A tryptophan in a loop near the N terminus marks one end of the site on this target, a zinc-binding alcohol dehydrogenase from Microbacteriaceae. It leads into a highly charged strand, with helices alongside.

Target: MHTEGSRSTWRAREDASRDVLVALYLRDALGVVDPSGLPRLLGTGLPAAPTPADEMTGWAWIRWWVSVVEPDSRIPALPEHATPAWESAVRRHLDDARTWADVAHQEYGIRLAERSFSGETGDADALVLTELVAEREAAAGTHADFDLRIEVLPLTTAGIWWIGDTAIAVDELLREKPDDYRAALAPIVERLVPSASDVAPPV

Starting minibinder: SLEQLFKGFPKETSEELMEGAKKAGLTQEQKKEIQEEVIQNASIYREIYGNGEIKWILKTEEDEEIALKIIKEALKRA

All structures and binding outcomes here are predicted, and none is measured. At the start, the binder's first strand pairs with the target strand just after W10, while its third helix and second strand lie against the target's helices. Each step modifies the parent, the best design so far.

## Step 1: E36→L, R46→M

In the binder's third helix, E36 grazes target I110 and A113. On its first strand, R46 forms salt bridges with target E14, D123 and D125 but sits near the positive R115 and R175. The pair comes out ahead in the prediction and is kept. M46 retains the backbone hydrogen bond to target E14 and rests against E14, L112 and A126, while L36 makes only light contact. Nonpolar packing may suit this spot of mixed charge, though neither substitution is isolated.

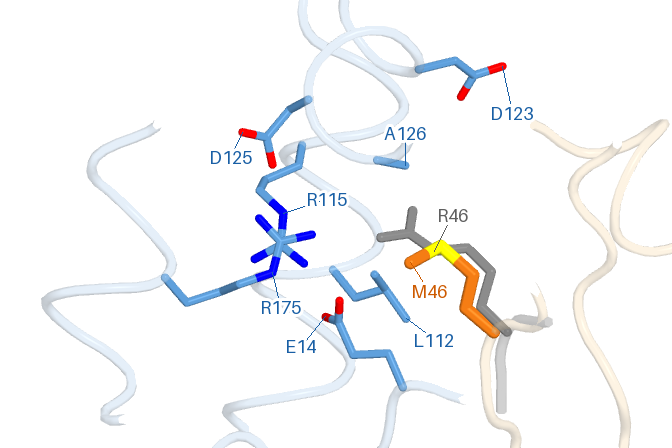
R46→M, with the old side chain gray, the new one orange, and target residues including E14, L112, R115 and R175 blue. Only one of the repeated predictions is pictured each time, with dashes for its possible hydrogen bonds; the text counts only contacts that most of the models share.

## Step 2: G52→V, W56→M

On the binder's second strand, G52 skims target L127 and T130, and W56 lies against L112 and A113. Predicted binding is weaker, so the parent stays. V52 meets target T130, while M56 keeps L112 but loses A113. Either the lost contact or a branched residue replacing a flexible glycine could be responsible.

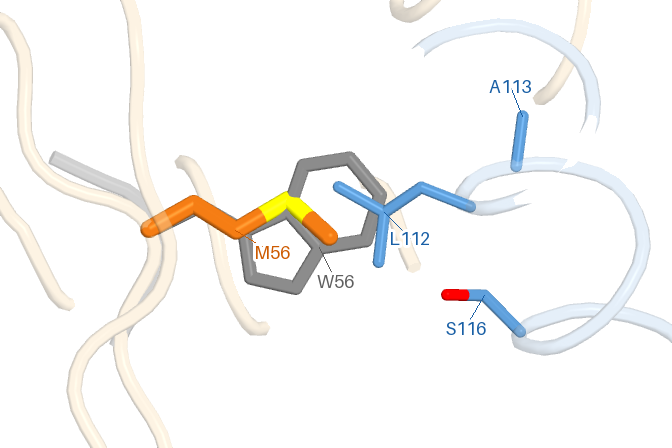
W56→M beside target L112, A113 and S116.

## Step 3: E47→Y

Binder E47, on the first strand, lies against target R13. The variant scores below the parent and is dropped. Y47 touches both R11 and R13 of the target, but a neutral ring probably cannot make up for removing a negative charge beside these arginines.

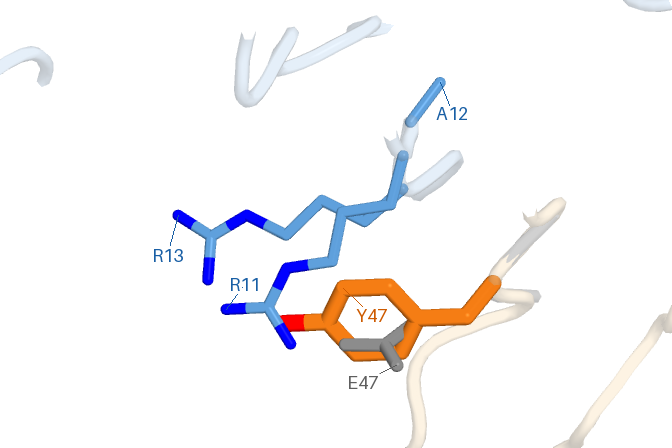
E47→Y with target R11, A12 and R13.

## Step 4: Q35→H, M46→K, Y49→D, K59→H

Binder Q35 contacts target F117, and M46 sits against target E14, L112 and A126. Binder Y49 leans on target R11, and the loop residue K59 forms a salt bridge with target D15. The prediction is about level, and the parent stays. K46 trades its packing for a hydrogen bond to target S116. H35 keeps its contact, D49 adds target S8, and H59 hydrogen-bonds to D15. Gains and losses may cancel.

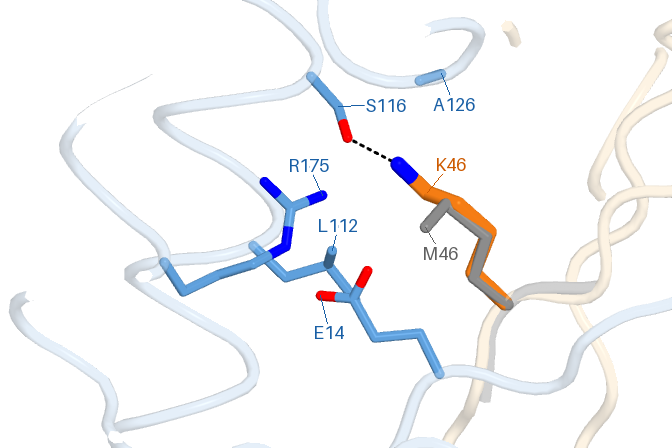
M46→K among target E14, L112, S116, A126 and R175.

## Step 5: S43→L, I44→R

Binder S43, in the loop before the first strand, hydrogen-bonds to target R18, while I44 brushes target D15 and H105. The predicted loss is large, and both are discarded. The variant cannot be placed reliably on the target, so its contacts offer no explanation. Removing a hydroxyl and adding positive charge near R18 are possible causes.

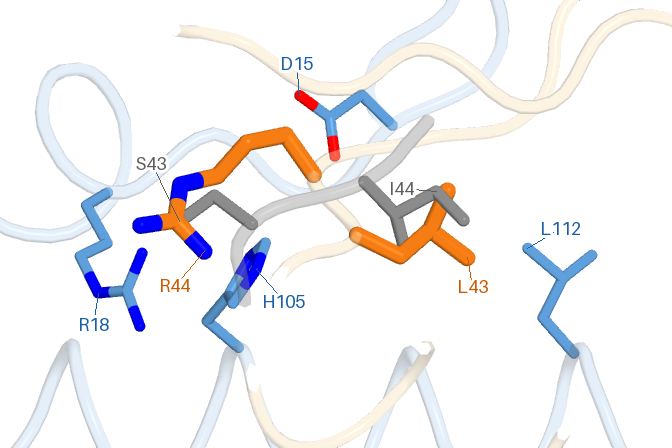
S43→L and I44→R, laid onto the parent's pose, near target D15, R18, H105 and L112.

## Step 6: I48→A

Binder I48 rests its side chain on target W10 and pairs its backbone with A12. Alanine comes out behind in the prediction, so isoleucine stays. The backbone bond survives but the W10 contact goes, suggesting that strand pairing here benefits from nonpolar bulk.

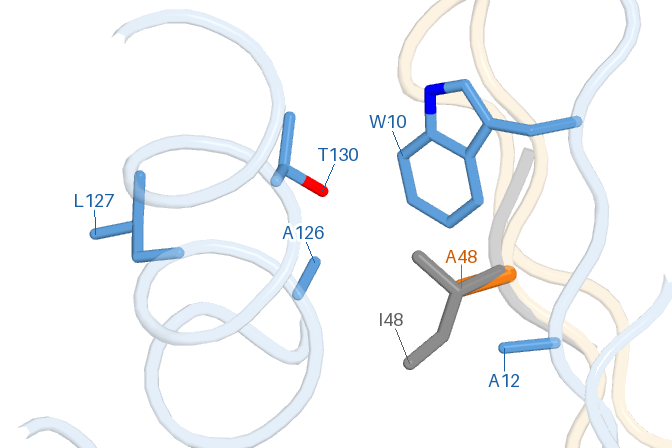
I48→A with target W10, A12, A126, L127 and T130.

## Step 7: K32→L, L36→F, Y49→F, G50→Q

Binder K32 lies against target F117, and L36 grazes target A113 and F117. Y49 contacts target R11, and G50 makes a backbone hydrogen bond with target W10. The set scores far below the parent and is dropped. L32 and F49 keep their partners, F36 presses on target A113 and E114, and Q50 hydrogen-bonds to the target backbone from S8 to W10. These added contacts do not explain the loss.

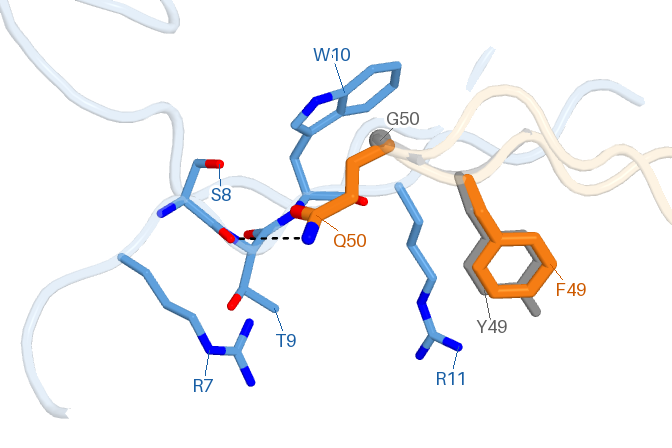
G50→Q and Y49→F along target R7 through R11.

## Step 8: M46→Y, W56→Y

Both binder residues contact target L112, with M46 also on target E14 and A126, and W56 on target A113. Predicted binding weakens, and the parent stands. Y46 hydrogen-bonds to target E14 and R175, and Y56 to target S116, but the alanine contacts disappear. The new bonds may not repay the cost of partly burying hydroxyls around L112.

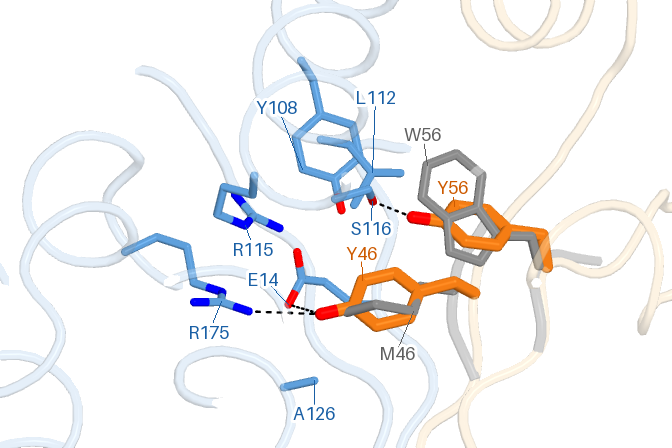
M46→Y and W56→Y around target E14, L112, S116 and R175.

## Step 9: K59→H

Binder K59, the salt-bridge partner of target D15, now changes alone. The result is a predicted gain, and H59 joins the parent. It hydrogen-bonds to D15, while binder S43 gains a hydrogen bond to target H105 and binder I39 reaches target I110. The shorter side chain may let this end of the binder settle closer.

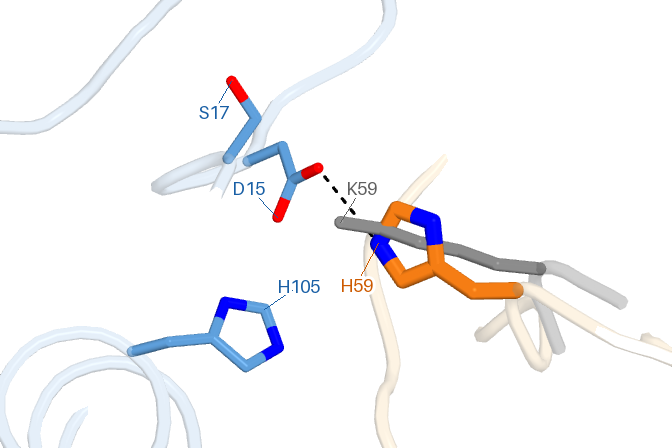
K59→H near target D15, S17 and H105.

## Step 10: Y49→D

Binder Y49 leans on target R11. Predicted binding is essentially unchanged, and the parent stays. D49 contacts target S8 and R11, and its backbone bonds to T130. Binder I48 shifts onto target A12, L127 and L129, while both I48 and G50 let go of W10. The aromatic ring appears dispensable.

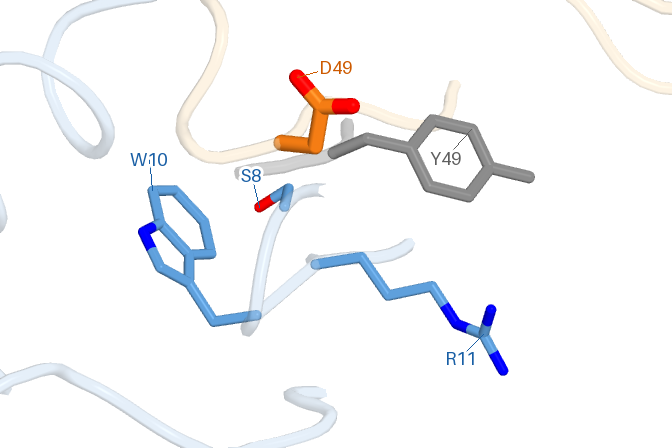
Y49→D beside target S8, W10 and R11.

## Step 11: Y45→D, E47→R, I54→L, W56→Y

Binder Y45 covers target R13 and D15, and E47 also meets R13. I54 rests on target A126 and L127, and W56 on target L112, A113 and S116. The variant falls far behind in the prediction and is discarded. D45 now sits near the negative D15, and R47 near the positive R13. L54 only skims A126, and Y56 keeps just L112. Charge repulsion and thinner packing probably both contribute.

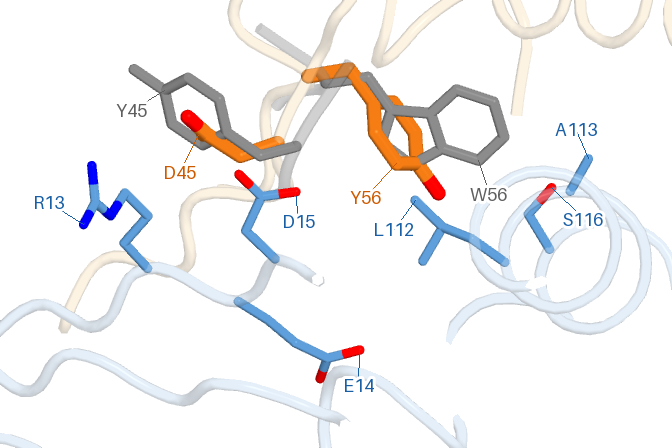
Y45→D and W56→Y with target R13, D15, L112 and S116.

## Step 12: S14→A, A21→K, I39→T, M46→L

S14 and A21, in the binder's second helix, have no lasting target contact. In its third helix, I39 touches target G109, I110 and A113, while M46 lies on target E14 and L112. The variant scores about even with the parent and is not kept. T39 retains only G109, L46 reproduces the methionine's contacts, and A14 and K21 stay off the interface. Leucine seems an adequate stand-in at 46.

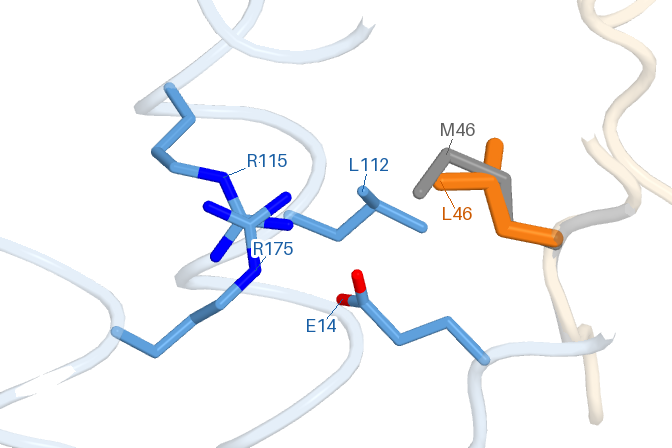
M46→L among target E14, L112, R115 and R175.

## Step 13: I39→A, E47→D, Y49→D, W56→I

Binder I39 and W56 cover the target helix between G109 and S116, while E47 and Y49 meet target R13 and R11, respectively. Predicted binding is stronger, and all four carry forward. D47 forms a salt bridge with R13 and A39 keeps target I110, while D49 and I56 make only glancing contact. Binder Q35, Q40 and I44 gain contacts along that helix. Smaller side chains may allow a closer fit and the salt bridge may help, but the credit cannot be divided.

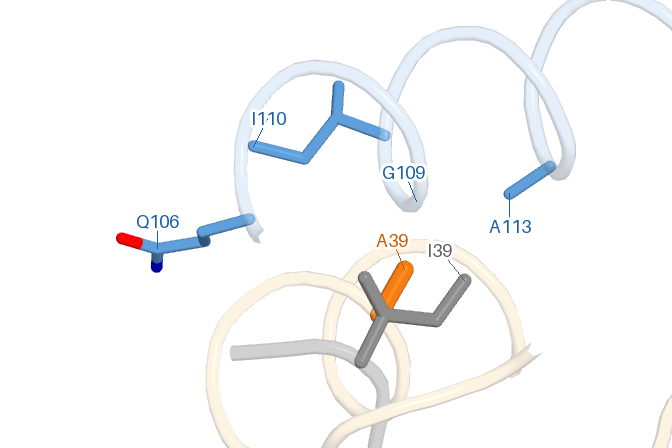
I39→A facing target Q106, G109, I110 and A113.

## Step 14: A39→F, Y45→F

Binder A39 touches target I110, and Y45 lies across target R13 and D15. This pair brings a predicted loss and is dropped. F45 keeps the tyrosine's contacts. F39 reaches target G109, L112 and A113, while binder I44 loses G109 and L112, so the new ring probably displaces a useful neighbour.

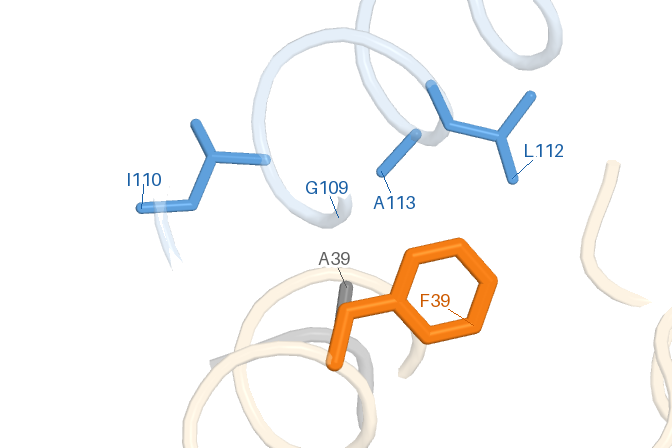
A39→F against target G109, I110, L112 and A113.

## Step 15: Y45→F, I56→F

Binder Y45 again starts on target R13 and D15, and I56 just brushes target S116. The prediction hardly moves, and the parent stays. F45 holds the same partners, and F56 rests on target L112 and S116 without evident benefit. The hydroxyl at 45 seems unnecessary, which points to F39 as the likelier problem in step 14.

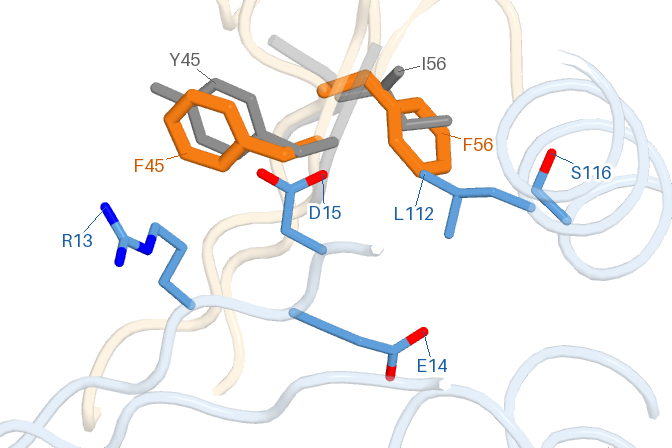
Y45→F and I56→F with target R13, D15, L112 and S116.

## Step 16: S43→T

Binder S43 hydrogen-bonds to target R18 and H105. Threonine scores roughly level and is not adopted. It lies against H105 without those bonds, while the backbone of binder A39 and A42 bonds to target Q106, perhaps in compensation. Losing the R18 bond alone therefore seems unlikely to explain step 5.

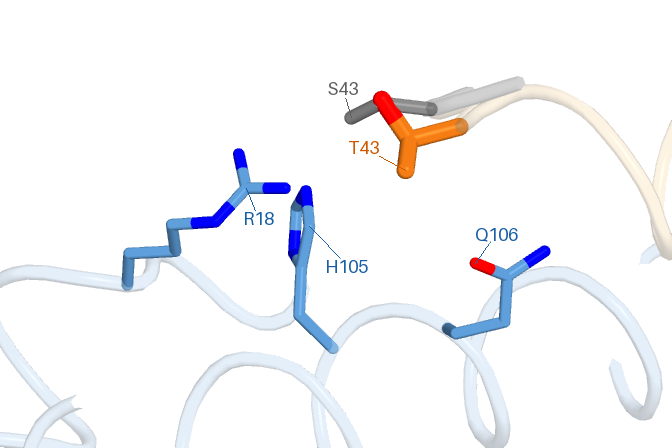
S43→T near target R18, H105 and Q106.

## Step 17: L2→I, G50→I

L2, in the binder's first helix, grazes target F117, and G50 pairs its backbone with target W10. Predicted binding is about the same, so neither is kept. I2 remains peripheral, and I50 exchanges the W10 bond for contact with target R11. This binder loop apparently has more than one workable arrangement.

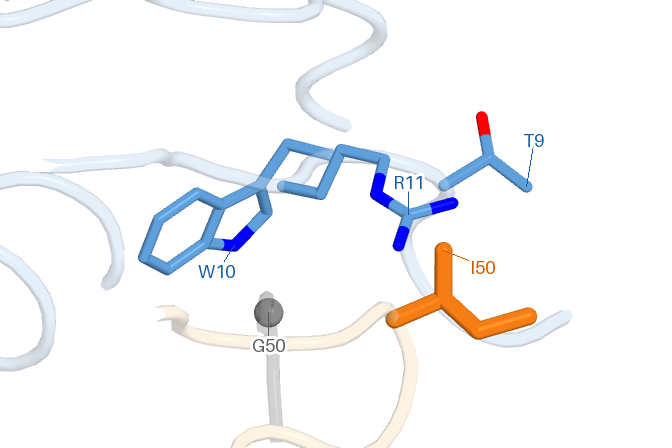
G50→I, with the parent laid onto the new pose, beside target T9, W10 and R11.

## The final design and what the target favors

The best design is that of step 13, carrying E36→L, I39→A, R46→M, E47→D, Y49→D, W56→I and K59→H. It comes out far ahead of the start in the prediction, with a confidently modelled interface.

Final sequence: SLEQLFKGFPKETSEELMEGAKKAGLTQEQKKEIQLEVAQNASIYMDIDGNGEIKIILHTEEDEEIALKIIKEALKRA

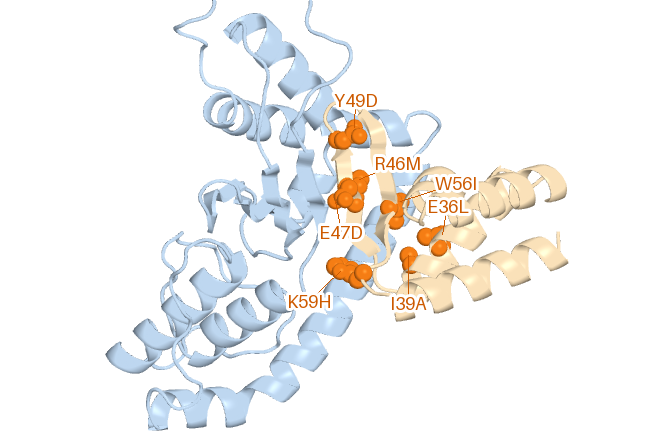
The final complex, with the target pale blue, the binder pale orange, and side chains that differ from the start as orange spheres.

The predictions favor a binder strand that pairs with target A12 and E14 and presents two different faces. One is nonpolar, with methionine or leucine at 46 against target L112 and isoleucine at 48 against target W10. The other carries an aromatic ring at 45 over target R13 and D15, and an acid at 47 beside R13.

Around that strand, they favor histidine at 59 for target D15, serine or threonine at 43 by target H105, and a small residue at 39 that leaves room for binder I44. Binder I54 covers target A126 and L127, and binder K31, K32 and Q35 gather around target F117. Positions 49 and 56 need not be aromatic.

The clearest things to avoid are alanine at 48 and tyrosine in place of the acid at 47. Combined substitutions also argue, less directly, against like charges facing target R13 and D15, a large ring at 39, tyrosine at 56, and leucine at 43 together with arginine at 44.